The target is the predicted pPIWI-associating nuclease group 2 domain-containing protein from Alphaproteobacteria, possibly a single domain of it.

Target sequence: MATENQSRQRQIAEAVQAQEVTDTEAWSALDALSGNTVVDTVETFLEEIRIDGDAFSGPLTWYVLLRYGQGNVDQLNTSESFPGGFEGHFEDGRPVIDRMSVDVSSFYE

Starting minibinder sequence: QPFPYKFIAVVLRELVDLFIRLRSRGMSAEEAEEVVEEVLEIILDNSPFPIPPRERRRIARKLRKLIRKLQ

In silico complex, binder last:
Amino acid sequence: MATENQSRQRQIAEAVQAQEVTDTEAWSALDALSGNTVVDTVETFLEEIRIDGDAFSGPLTWYVLLRYGQGNVDQLNTSESFPGGFEGHFEDGRPVIDRMSVDVSSFYE
Amino acid sequence: QPFPYKFIAVVLRELVDLFIRLRSRGMSAEEAEEVVEEVLEIILDNSPFPIPPRERRRIARKLRKLIRKLQ
Repeated sequence: MATENQSRQRQIAEAVQAQEVTDTEAWSALDALSGNTVVDTVETFLEEIRIDGDAFSGPLTWYVLLRYGQGNVDQLNTSESFPGGFEGHFEDGRPVIDRMSVDVSSFYE
Repeated sequence: QPFPYKFIAVVLRELVDLFIRLRSRGMSAEEAEEVVEEVLEIILDNSPFPIPPRERRRIARKLRKLIRKLQ
């Protein structure tokens, strides 16, 4: 049912937003991009969240601040965004995020 | 084999840090840029990963873009 599907999609998005960034697969790739990378926010796309039984997935956009020159008077801070995705499943009616990924290839374009 | 994004990202951040340190010690922006670009070429020449010429140019361009944001 569309209303129930929309409610589950919102529940999934909330679970994605609650994830500890440093615990994600994506963090290793993001952390490497600068001396002190900060994840500002992760954008989800409710209409793009797919639910198939207890399994779900969807796209993400990572918004990050890349910071260079820590320990020096001058510092470089630059904002970047990267596409990614998440996968998960429902367990006892609650969403559990299994992985979150990122594609940083655009950094080198 | 996949492009070594993590290796290159670490190289770039270390070279940006080097540029900042050279500038703080009084080196001109032009001179500091030449130094870090030369160091980049040495690193890429000795890379444990094969890096095609097209990708070498992209990496060099990215370094210059990062440095120019400090200007």

All structures and binding outcomes here come from computation, and none has been measured.

## Design 1

Of the two, the parent sequence (for now, the starting binder) and the p.Arg13Tyr/p.Lys62Met variant, the better predicted binder is the parent. The edits remove positive charges from binder helices 1 and 3. Neither sequence docks in a reliable position, so contacts cannot explain the difference.

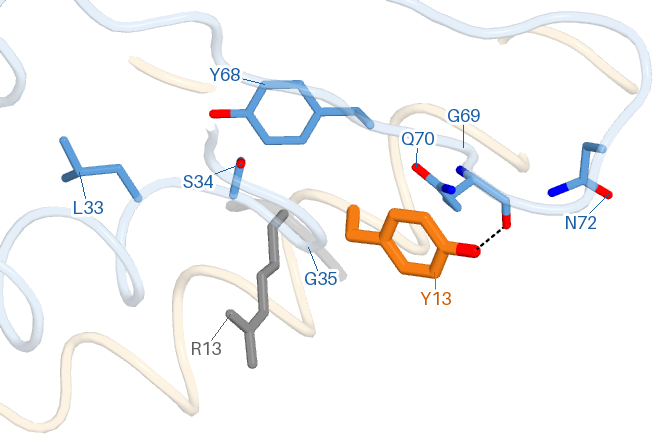
The p.Arg13Tyr edit with target residues including Leu33, Ser34 and Tyr68, showing the old side chain in gray, the new one in orange and the target in blue. Each close-up shows one of several predicted models, with close polar atoms joined by dashes; some don't hold up in repeat predictions, and the text doesn't count them.

## Design 2

For p.Ala9Gly/p.Lys62Glu, predicted binding worsens. Glycine tends to loosen a helix, here helix 1, while glutamate reverses a charge in helix 3. Either could matter, but the binder's placement remains uncertain.

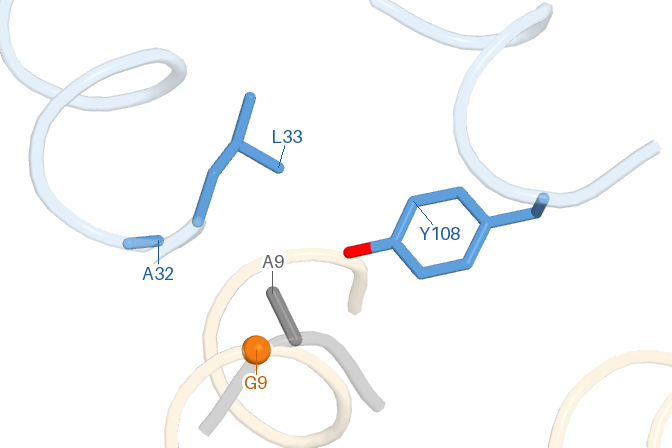
The p.Ala9Gly edit with target Ala32, Leu33 and Tyr108.

## Design 3

With p.Leu12His/p.Arg13Glu installed, the binder is expected to be inferior. Helix 1 trades a hydrophobic side chain for a polar ring and has the neighboring charge reversed. There is no trustworthy docking from which to assign a cause.

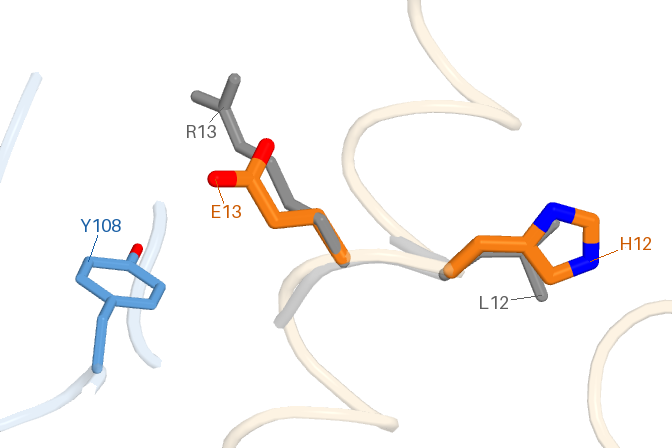
The p.Leu12His/p.Arg13Glu edits with target Tyr108, the old binder overlaid on the new pose.

## Design 4

The pair p.Leu66Phe/p.Lys69Glu is a predicted loss for binding. Helix 3 receives a bulkier hydrophobic residue and a reversed charge. Again the interface is undefined, and the two effects cannot be separated.

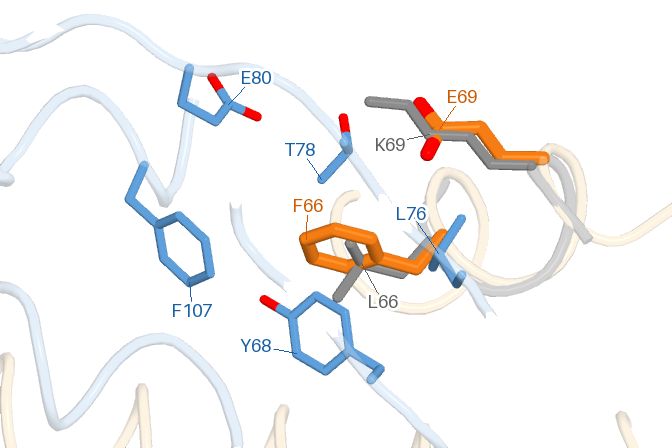
The p.Leu66Phe/p.Lys69Glu edits with target residues including Tyr68, Leu76 and Glu80.

## Design 5

Between the parent sequence and the p.Asp17Ser variant, neither is clearly the better predicted binder. In helix 1, where Asp17 has no dependable placement against the target, the serine forms a hydrogen bond to the backbone of target Gly69. A new hydrogen bond evidently need not bring a modelled gain, and the parent stays.

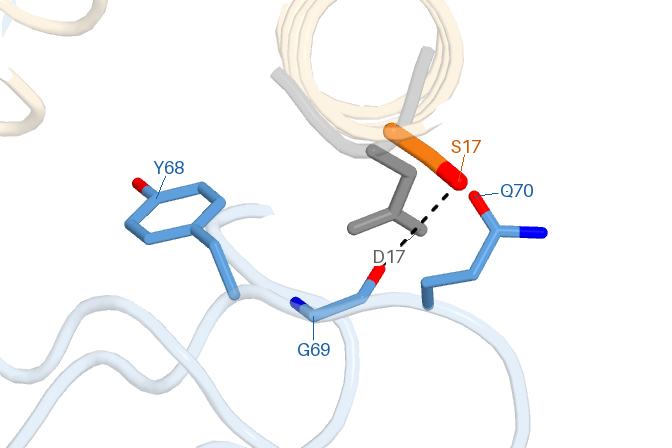
The p.Asp17Ser edit with target Tyr68, Gly69 and Gln70.

## Design 6

Under p.Tyr5Phe/p.Lys62Tyr, computed binding worsens. Helix 1 loses a hydroxyl, and helix 3 exchanges a flexible cation for an aromatic ring, with docking still unresolved. Every replacement of binder Lys62 so far accompanies a loss, but always alongside another edit.

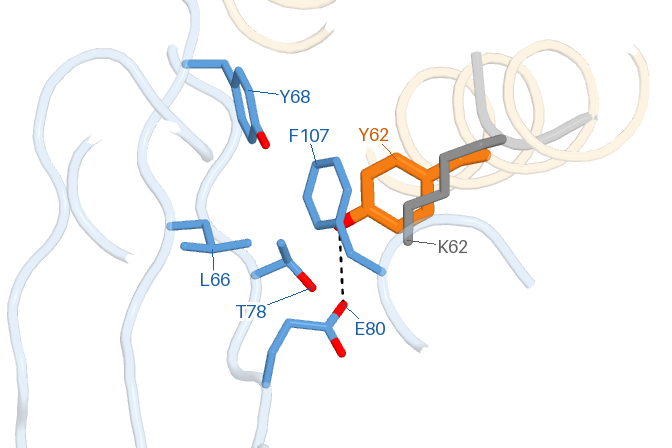
The p.Lys62Tyr edit with target residues including Tyr68, Glu80 and Phe107.

## Design 7

Carrying p.Lys6Leu, the binder is predicted to be roughly equivalent. A hydrophobic residue in place of this helix 1 charge leaves the binding position as uncertain as before, and the edit is not kept.

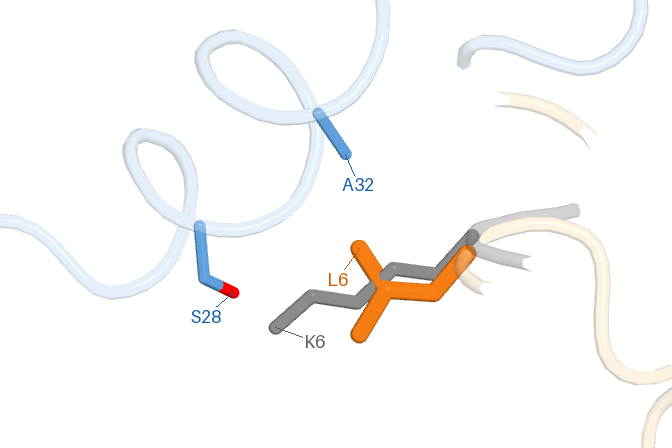
The p.Lys6Leu edit with target Ser28 and Ala32.

## Design 8

The edit p.Leu66Tyr is a modelled loss for binding. Together with design 4, this hints that an aromatic ring suits this helix 3 position less well than leucine, though no reliable contacts show why.

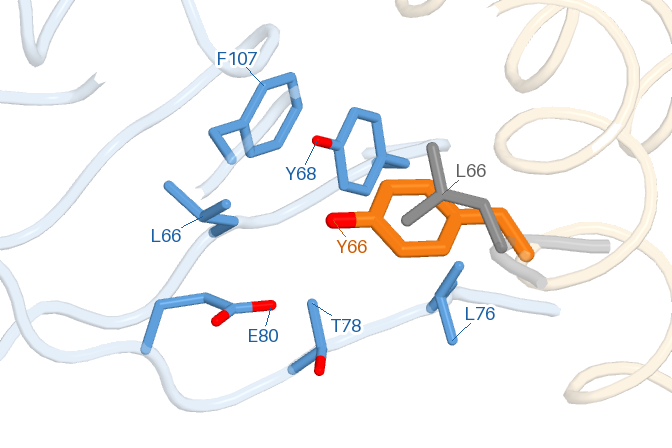
The p.Leu66Tyr edit with target residues including Tyr68, Leu76 and Phe107.

## Design 9

Of the parent sequence and the p.Ile8Phe variant, the better predicted binder is the variant. The binder now settles into a defined position, with Phe8 of helix 1 just brushing target Tyr108. So light a contact is an incomplete explanation, but the larger ring may help orient the helix against the tyrosine. Phenylalanine also fits a helix more readily than β-branched isoleucine does. This variant becomes the parent sequence.

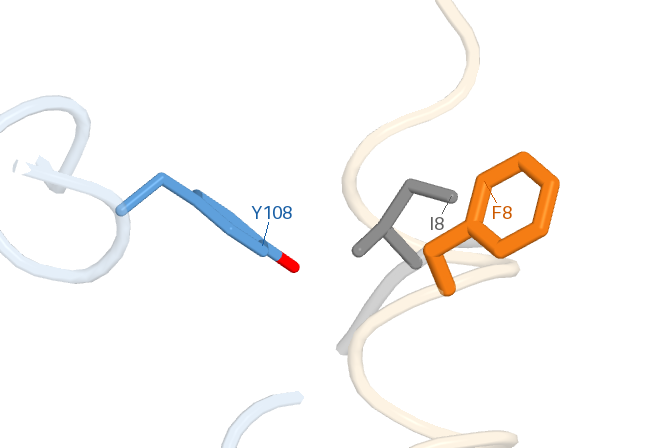
The p.Ile8Phe edit with target Tyr108.

## Design 10

With p.Ala9Leu/p.Arg21Ser, predicted binding worsens sharply. Both positions lie in helix 1. In the parent, Ala9 nestles against target Ala32 and Leu33 while its backbone hydrogen-bonds to target Tyr108, and Arg21 only grazes target Asn72. The variant has no dependable docking. Crowding at position 9 is plausible, but the pair cannot establish it.

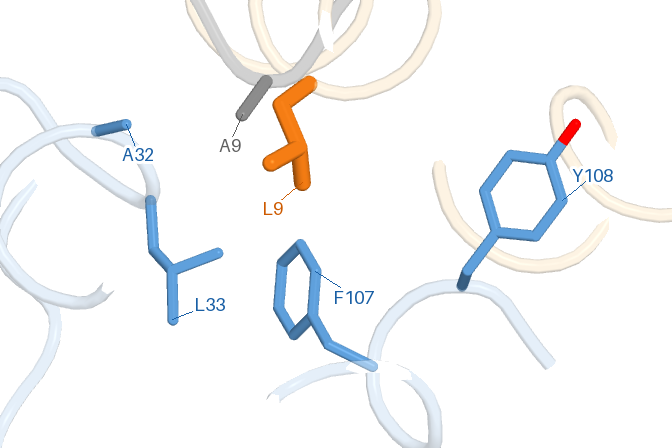
The p.Ala9Leu edit with target Ala32, Leu33, Phe107 and Tyr108.

## Design 11

With p.Ala9Leu alone, the binder is expected to be inferior. This edit is enough to unsettle the docking that holds Ala9 against target Ala32, Leu33 and Tyr108. Where a helix comes close enough for its backbone to bond with the target, there is probably room for a methyl group and little more. The larger loss in design 10 suggests that p.Arg21Ser adds a cost of its own there.

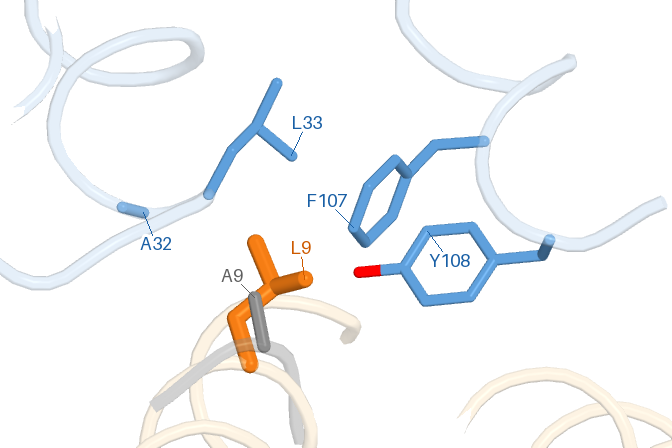
The p.Ala9Leu edit with target residues including Ala32, Leu33 and Tyr108.

## Design 12

The pair p.Asp17Glu/p.Phe49Tyr is a predicted gain for binding. Asp17 hardly reaches target Gly69, whereas Glu17, longer by a methylene, hydrogen-bonds to the Gly69 backbone and lies against target Tyr68. Binder position 49, in a loop, makes no lasting contact with the target as either residue.

The interface also shifts. Binder Tyr5 now meets target Ser105, and binder Phe8 and Leu12 rest against target Tyr108. Meanwhile, binder Arg13 loses its hydrogen bond to the target Ser34 backbone, and both Arg13 and binder Leu66 part from target Tyr68.

The reach of glutamate is an attractive explanation, since it adds packing to the kind of hydrogen bond that serine makes in design 5. Neither edit is tested alone, however, and both enter the parent sequence.

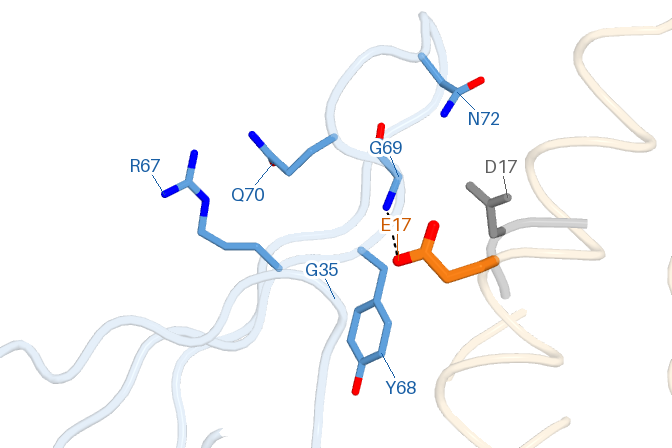
The p.Asp17Glu edit with target residues including Tyr68, Gly69 and Asn72.

## Design 13

Between the parent sequence and the p.Arg13His/p.Ile20Ser variant, the better predicted binder is the parent, by a wide margin. In the parent's helix 1, Arg13 lies along the target loop at Ser34 and Gly35, and Ile20 sits among target Tyr68, Gly69, Asn72 and Asp74. The variant cannot be placed reliably. Histidine lacks arginine's reach and serine lacks isoleucine's nonpolar bulk, so either could be responsible.

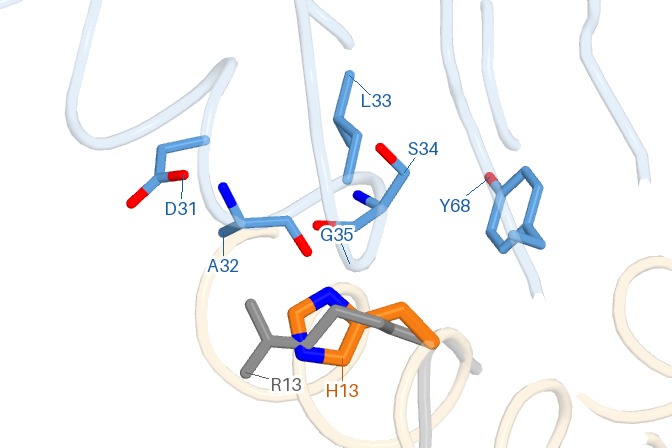
The p.Arg13His edit with target residues including Asp31, Ser34 and Gly35.

## Design 14

For p.Arg13Lys, computed binding worsens. Lysine keeps both the charge and the contact with target Ser34 and Gly35. Elsewhere, binder Ile59 picks up target Tyr108, while binder Leu70 lets go of target Gln75. The local contacts do not explain the loss, though arginine's flat guanidinium group may suit the exposed backbone of this loop better than an amine does.

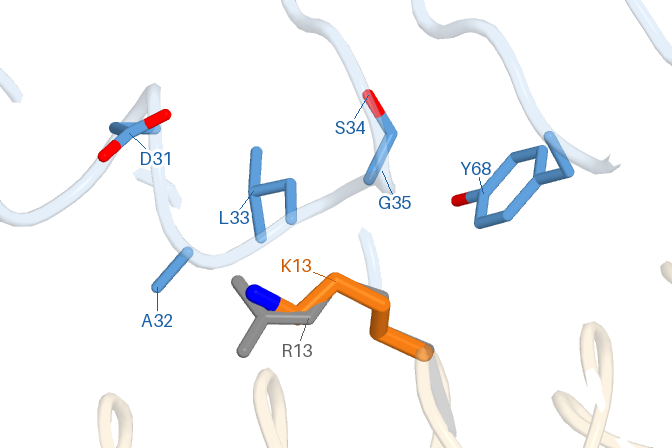
The p.Arg13Lys edit with target residues including Leu33, Ser34 and Gly35.

## Design 15

With p.Ala9Leu/p.Arg13Lys installed, the binder is predicted to be far inferior. The parent's Ala9 contacts with target Ala32, Leu33 and Tyr108, and its Arg13 contacts with target Ser34 and Gly35, give way to uncertain docking. Each edit is unfavorable alone, and their costs probably compound because they sit a helical turn apart, facing the same stretch of target.

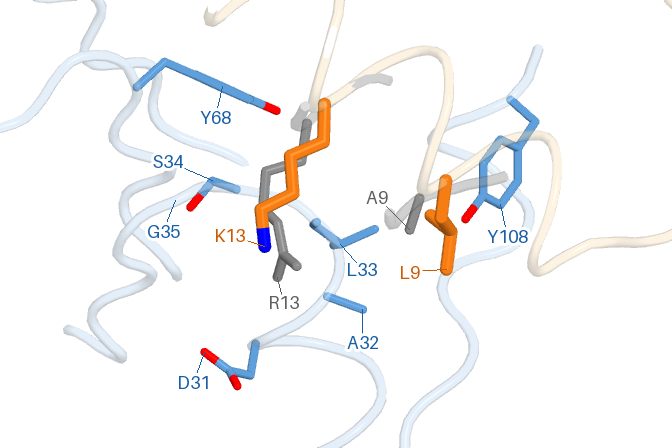
The p.Ala9Leu/p.Arg13Lys edits with target residues including Ala32, Leu33, Ser34 and Tyr108.

## Design 16

The edit p.Lys62Arg is a modelled loss for binding. In helix 3, Lys62 leans on target Phe107 and hydrogen-bonds to its backbone. Arginine does the same and adds a salt bridge to target Glu80. Further along, binder Leu66 regains target Tyr68, but binder Leu70 loses target Gln75.

These contacts offer no clear reason for the result, although the larger side chain may nudge the end of the helix. An added salt bridge does not guarantee a better prediction.

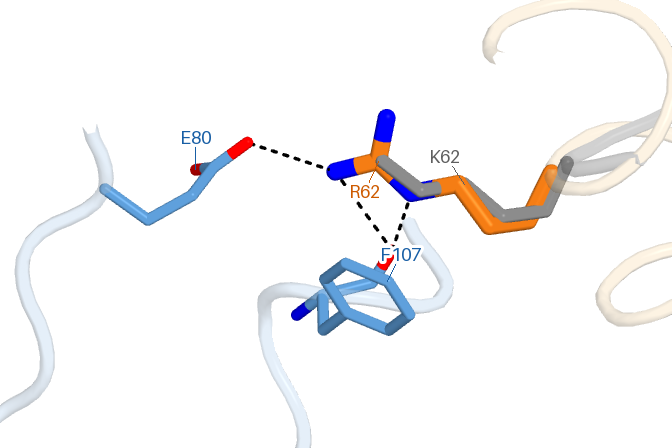
The p.Lys62Arg edit with target Glu80 and Phe107.

## Design 17

Of the parent sequence and the p.Glu55Met variant, the better predicted binder is the variant. Glu55, in helix 3, has no stable partner on the target, but Met55 settles against target Tyr108. Binder Ile59 also reaches that ring, and binder Leu66 meets target Tyr68.

A flexible nonpolar side chain probably covers the tyrosine better than a carboxylate, which prefers water. Removing negative charge near target Glu109 may also help. The edit is carried into the parent sequence.

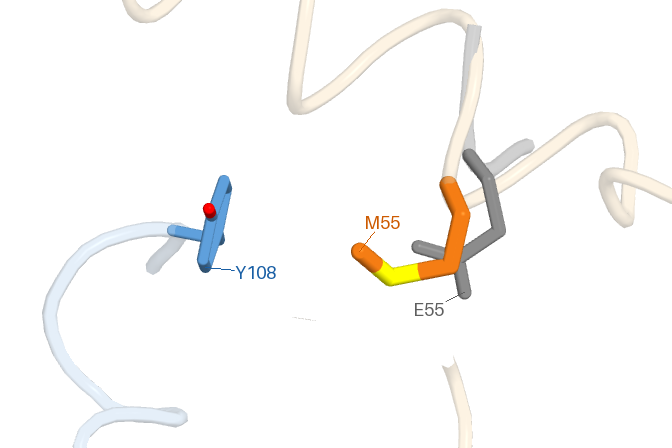
The p.Glu55Met edit with target Tyr108.

## Design 18

Under p.Arg58Lys/p.Lys69Leu, predicted binding improves. Both edits are in helix 3. Arg58 only skims target Tyr108 and Glu109, whereas Lys58 forms a salt bridge with Glu109. Binder position 69 contacts target Leu76 before and after, but leucine offers it a wholly nonpolar partner. Either change could supply the gain, and both are kept.

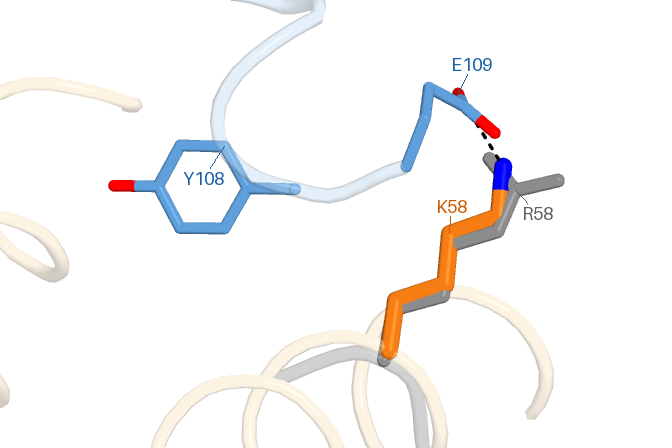
The p.Arg58Lys edit with target Tyr108 and Glu109.

## What the target asks of a binder

The best design overall is design 18, which differs from the start by p.Ile8Phe/p.Asp17Glu/p.Phe49Tyr/p.Glu55Met/p.Arg58Lys/p.Lys69Leu. It is predicted to bind far better, through a confidently modelled interface.

Final sequence: QPFPYKFFAVVLRELVELFIRLRSRGMSAEEAEEVVEEVLEIILDNSPYPIPPRMRRKIARKLRKLIRLLQ

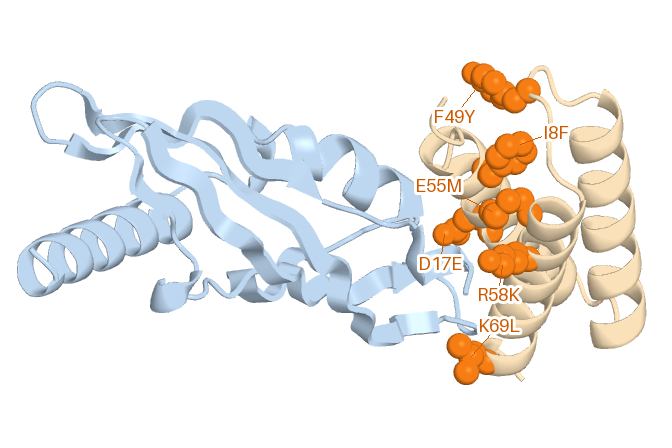
The whole final complex, with the target in pale blue, the binder in pale orange and side chains that differ from the start as orange spheres.

The predictions favor aromatic and nonpolar cover for target Tyr108, supplied by binder Tyr5, Phe8 and Leu12 from helix 1 and Met55 and Ile59 from helix 3. Of these, only Phe8 and Met55 are supported by single edits.

Along helix 1, they favor a small Ala9 against target Ala32 and Leu33, flanked by binder Lys6, which hydrogen-bonds to target Ser28, and Val10, which touches Ala32. Binder position 13 does best as arginine, which in the final model follows target Leu33 to Gly35 and hydrogen-bonds to the Asp31 backbone. Binder Val16, Glu17 and Ile20 gather around target Tyr68, with the glutamate long enough to bond to the Gly69 backbone as well.

Along helix 3, the favored pattern is lysines toward the target's acidic residues and leucines toward its nonpolar strand surface. Binder Lys58 pairs with target Glu109, and Lys65 hydrogen-bonds to that residue's backbone. Binder Lys62 engages target Phe107 and, in the final model, forms the Glu80 salt bridge without needing arginine. Binder Leu66, Leu69 and Leu70 cover target Leu76.

On the binder, the predictions argue against bulk at position 9, an aromatic ring at 66, and even the conservative swaps of lysine at 13 or arginine at 62. Serine at 20 or 21 also warrants caution, though each is seen only alongside another edit.